# Substitutions in a nanobody modelled against a four-helix bundle protein

The starting design was a 121-residue nanobody (VHH) that sat across two helices and a loop of its target, a four-helix bundle protein from the Parcubacteria group. All structures and outcomes here came from a prediction model rather than measurement, and real binding may differ.

Target sequence: MDAQKTANSEKYHERLHRVMDEYVHLVYDVSRSFPKEEQYGATSQLRRASLSIILNYVEGYARQRTAVHKNFLEISYGSLKESSYLTTFACSEKWLLKNDLAHLQVLEGEIGAMLWGILRNM

Starting design: QVQLVESGGGLVQAGDSLRLSCAASGLISDIQRMGWFRQAPGREREFVASIHVSIGSTYGTDSVKGRFAISRDNAKNTMYLQMNSLKPEDTAVYYCAARLKSTTDPEFGYWGQGTQVTVSS

Numbering is sequential along each chain and follows no antibody scheme. CDR2 lay over target E22, H25, L26 and D29 on one helix and A102, H103 and V106 on the other. CDR1 reached target D29 and D100, CDR3 met target S33, W95 and L97, and framework F47 rested against target N99. All substitutions were in the binder.

1. Y59N/P106W/E107V replaced a tyrosine lying against target A102, H103 and V106, a proline against W95 and L97, and a glutamate against L97. Predicted affinity was far lower, and the start remained the working design. The variant could not be placed reliably on the target. Disturbing two patches at once may have been responsible.

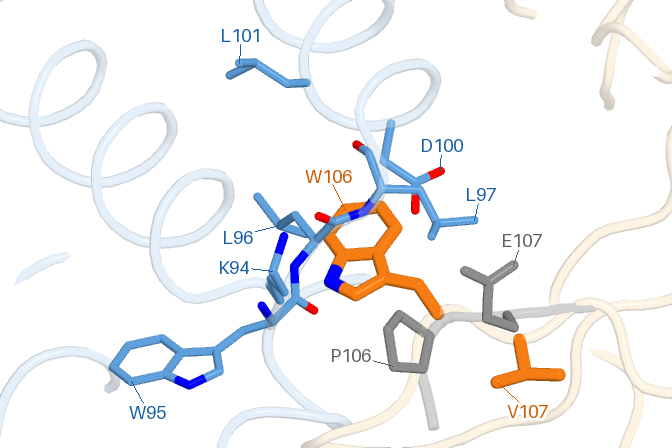
P106W/E107V laid onto the earlier pose near target W95 and L97, with old side chains gray, new ones orange and target residues blue. Only one of the repeated predictions is pictured each time, with dashes for its possible hydrogen bonds; the text goes by what most predictions agree on, which may be fewer bonds.

2. Y59W changed only the tyrosine that covered target A102, H103 and V106. The variant was a far poorer predicted binder and was dropped. No dependable binding arrangement emerged. Since tryptophan is also aromatic, the site probably depended on the size or shape of tyrosine, or on its hydroxyl.

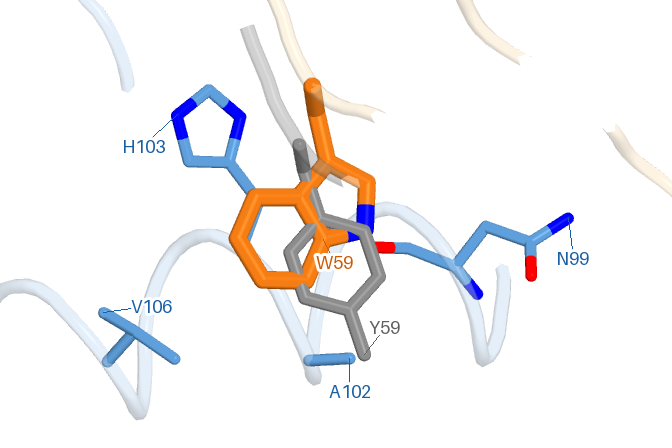
Y59W beside target A102, H103 and V106.

3. S54R replaced a CDR2 serine that had no consistent contact with the target. The predicted effect was positive, and the variant became the working design. Binder R54 formed a salt bridge with target D29, while binder Q32 lost its hydrogen bond to that side chain but kept one to the backbone. A long, positive side chain reaching the carboxylate apparently outweighed the loss.

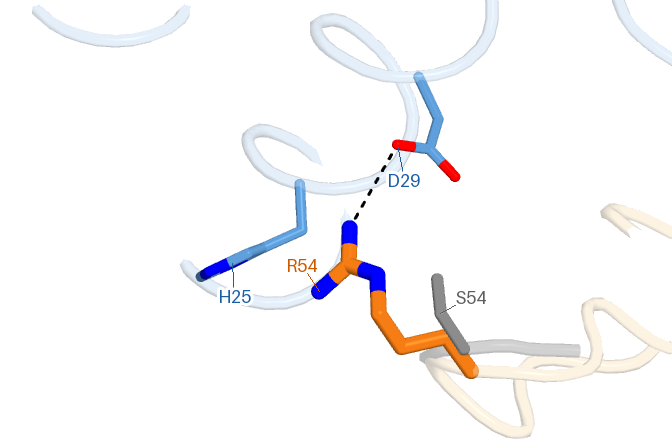
S54R with target H25 and D29.

4. T104A/P106I/F108L altered CDR3, where the threonine grazed target S33, the proline met W95 and L97, and the phenylalanine leaned on L97. Predicted affinity was far lower than for the working design. With no trustworthy placement, new contacts could not be assigned. The replacements were all nonpolar, hinting that the target loop required a particular shape as well as hydrophobicity.

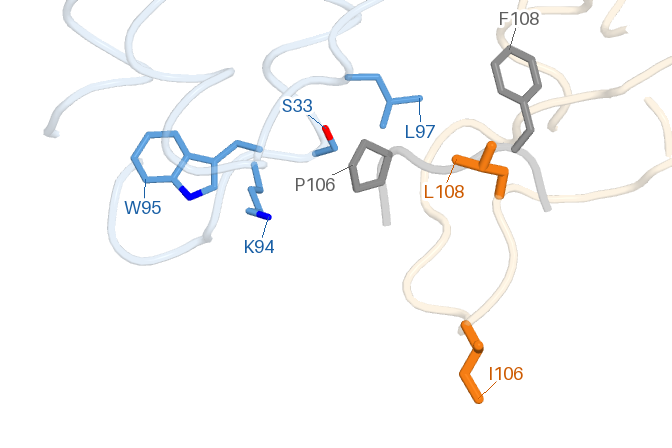
P106I/F108L laid onto the earlier pose near target S33, W95 and L97.

5. S57K/P106N replaced the same proline and a serine that hydrogen-bonded to target E22 and H103 and touched L26. The predicted effect was strongly negative. The binder's position became uncertain. Lysine may have been too long for the serine's site, or asparagine too polar for the loop, but the two were not separated.

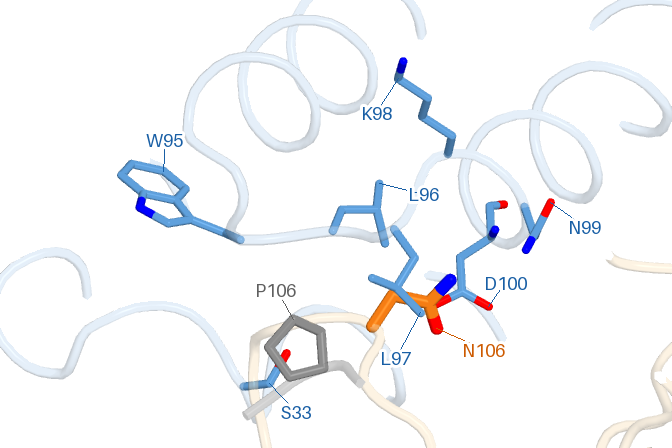
P106N laid onto the earlier pose near target W95, L96 and L97.

6. H52W/T58Y replaced a histidine that touched target L26 and D29, hydrogen-bonding to the latter, and a threonine whose backbone bonded to target H103. This was a better predicted binder, and both substitutions were carried forward. Binder W52 gave up the hydrogen bond but extended across target L26, D29 and V30, while Y58 kept the backbone bond. Elsewhere, binder R33 exchanged a hydrogen bond to target H103 for one to N99, binder P106 gained target L96, and binder S57 lost target L26. Broader nonpolar coverage by the indole was a plausible cause, although neither substitution was tested alone.

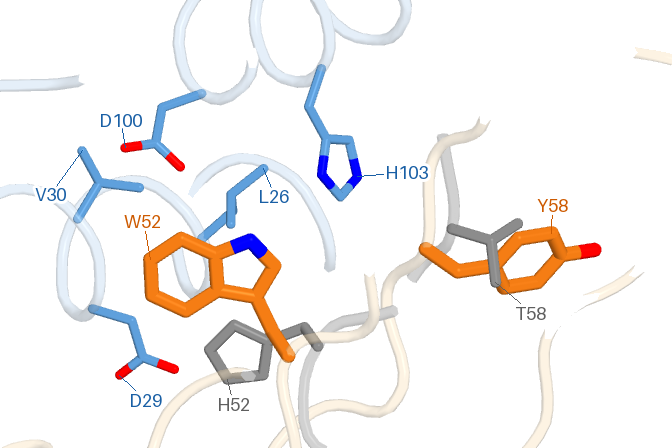
H52W/T58Y with target L26, D29, V30 and H103.

7. Y59R/R99G removed the tyrosine over target A102, H103 and V106, along with a CDR3 arginine that by then formed a salt bridge with target D100. Predicted affinity was much lower, and the model settled on no reliable complex. Loss of the ring, loss of the charge pair or added flexibility from glycine could each have contributed.

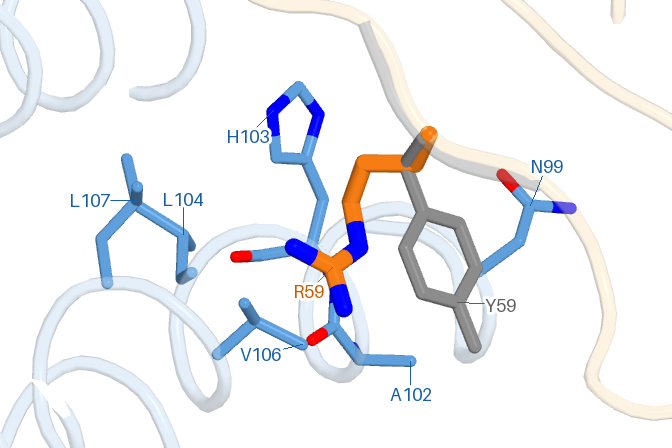
Y59R laid onto the earlier pose near target A102, H103 and V106.

8. Q32E/S57H/P106F changed the glutamine bonded to the backbone of target D29, the serine bonded to E22 and H103, and the proline against W95, L96 and L97. The result was a far poorer predicted binder whose placement was unresolved. Possible causes included a new negative charge near target D29 and bulky rings where compact residues had fitted.

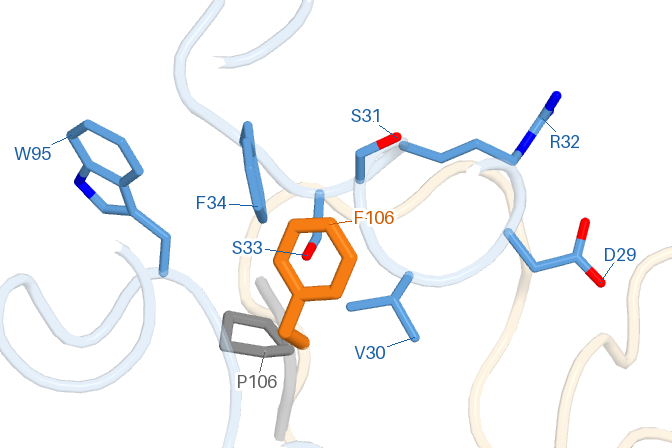
P106F laid onto the earlier pose near target V30, S33, F34 and W95.

9. T103L/P106W replaced a threonine that skimmed target R32 and S33 and the proline against W95, L96 and L97. The predicted effect was negative. Binder L103 stayed peripheral, W106 touched only target L97, and binder E107 lost its contact with that leucine. The pattern suggested that tryptophan sat less snugly against the loop than proline, though a contribution from T103L was not excluded.

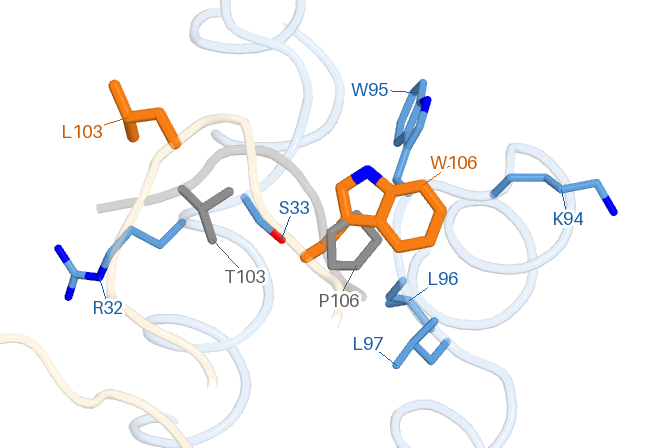
T103L/P106W with target R32, S33, W95, L96 and L97.

10. I55W/Y58L/K101Q altered an isoleucine resting on target H25 and L26, the tyrosine whose backbone bonded to H103, and a lysine in marginal contact with R32. Predicted affinity was lower. Binder W55 kept target H25 and gained a hydrogen bond to D29 but lost L26, while the other two positions kept their contacts. The new bond may not have repaid the lost nonpolar contact, although I55W was not isolated.

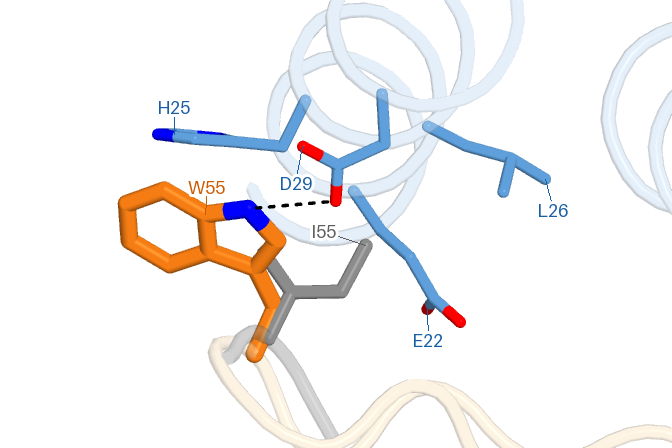
I55W with target H25, L26 and D29.

11. S57D replaced only the serine that hydrogen-bonded to target E22 and H103. Its predicted effect was large and negative. Binder D57 still bonded to target H103 but placed a carboxylate close to that of E22. Binder Y58 lost its backbone bond to target H103, while binder R54 gained a bond to the backbone of target H25. Charge repulsion, with a resulting shift in CDR2, was the likely explanation.

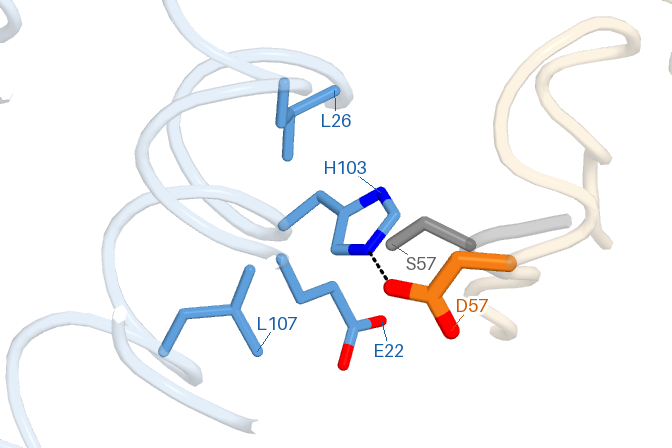
S57D with target E22, L26 and H103.

12. Q32D/Y59T/E107F replaced the glutamine bonded to the backbone of target D29, the tyrosine over A102, H103 and V106, and the glutamate against L97. The variant was a much poorer predicted binder and had no well-defined position on the target. This agreed with the other replacements of binder Y59, but the added acid near target D29 or the new CDR3 ring could also have mattered.

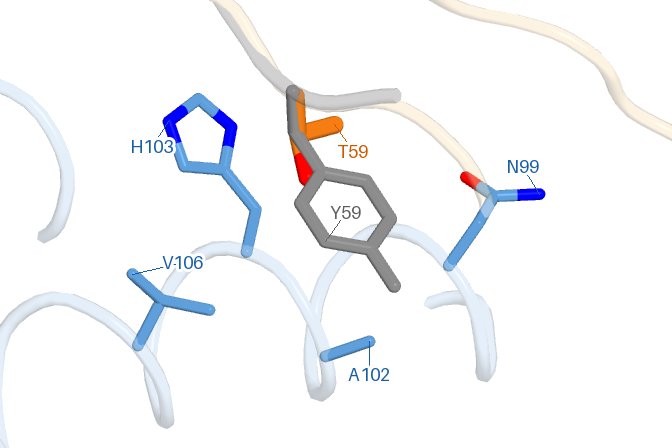
Y59T laid onto the earlier pose near target A102, H103 and V106.

13. S57D/D105N changed the serine bonded to target E22 and H103 together with an aspartate that brushed S33. Predicted affinity was far lower than for the working design, still that of step 6. Binder N105 remained marginal, and D57 again faced target E22. Binder Y58 and E107 lost their contacts with target H103 and L97, respectively, while binder R54 and P106 gained contacts with target H25 and S33. The repulsion inferred in step 11 probably dominated.

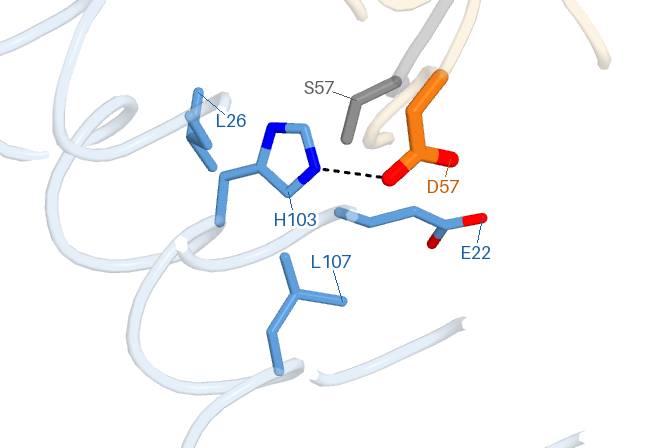
S57D with target E22, H103 and L107.

14. R33P/T104Q replaced an arginine that hydrogen-bonded to target N99 and paired with D100, and a threonine that grazed S33. Predicted affinity was essentially unchanged, and the working design was retained. Binder P33 made no lasting contact, Q104 reached target K36, and binder Q32 moved its bond from the backbone of target D29 to the side chain. Either the arginine contributed little or the new contacts offset its loss.

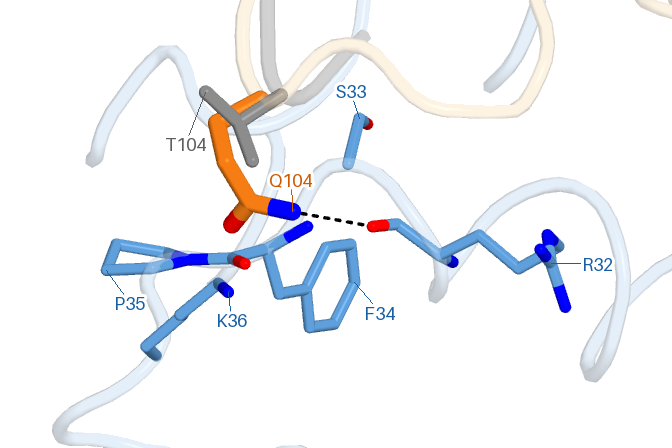
T104Q with target S33, P35 and K36.

15. R33K/T103S/F108Y changed that same arginine, the threonine skimming target R32 and S33, and the phenylalanine on L97. Predicted affinity was higher, and all three substitutions were kept. Binder K33 retained the salt bridge to target D100 without the bond to N99, binder S103 brushed target S33, and binder Y108 stayed on target L97. Binder R99 lost its salt bridge to target D100. These contacts did not explain the gain.

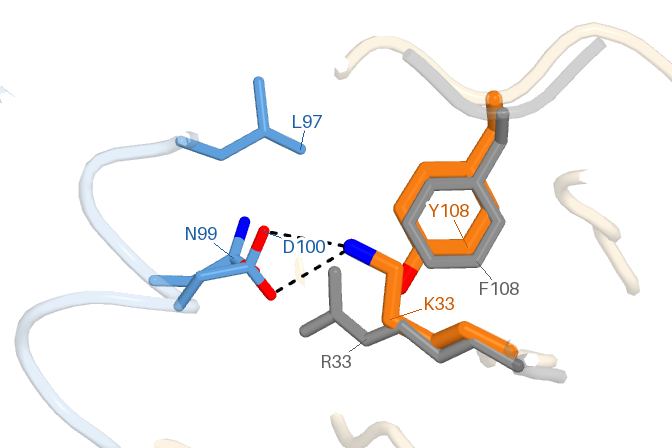
R33K/F108Y with target L97, N99 and D100.

The best design was that of step 15, which carried R33K/H52W/S54R/T58Y/T103S/F108Y. It was a far better predicted binder than the start, with a confidently modelled interface.

Final design: QVQLVESGGGLVQAGDSLRLSCAASGLISDIQKMGWFRQAPGREREFVASIWVRIGSYYGTDSVKGRFAISRDNAKNTMYLQMNSLKPEDTAVYYCAARLKSSTDPEYGYWGQGTQVTVSS

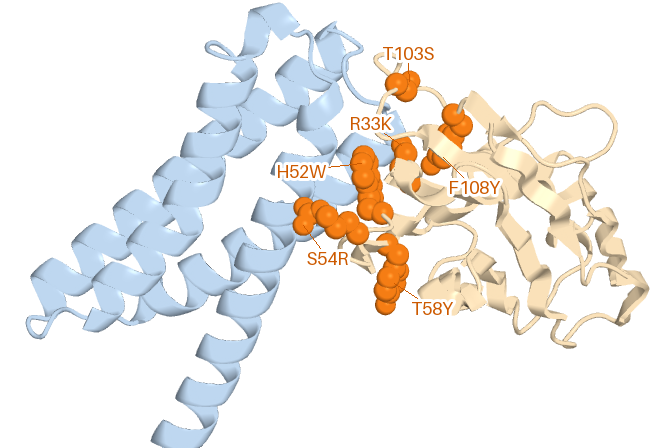
The final complex, with the target pale blue, the binder pale orange and side chains that differ from the start as orange spheres.

The predictions favored a binder whose CDR2 spanned both target helices: arginine at 54 to pair with target D29, tryptophan at 52 and isoleucine at 55 around target L26, a small neutral serine at 57 bonding to target E22 and H103, a backbone bond from 58 to target H103, and tyrosine at 59 over target A102, H103 and V106. Of the gains, only S54R was isolated. In CDR3 they favored a compact proline at 106 and an aromatic ring at 108 against the target loop around L97, although both positions changed only in combinations. In CDR1, glutamine at 32 bonded to target D29 and lysine at 33 suited target D100, though the latter charge appeared dispensable. The predictions argued most directly against aspartate at 57 and tryptophan at 59, and every variant that replaced binder S57, Y59 or P106 was a poorer predicted binder.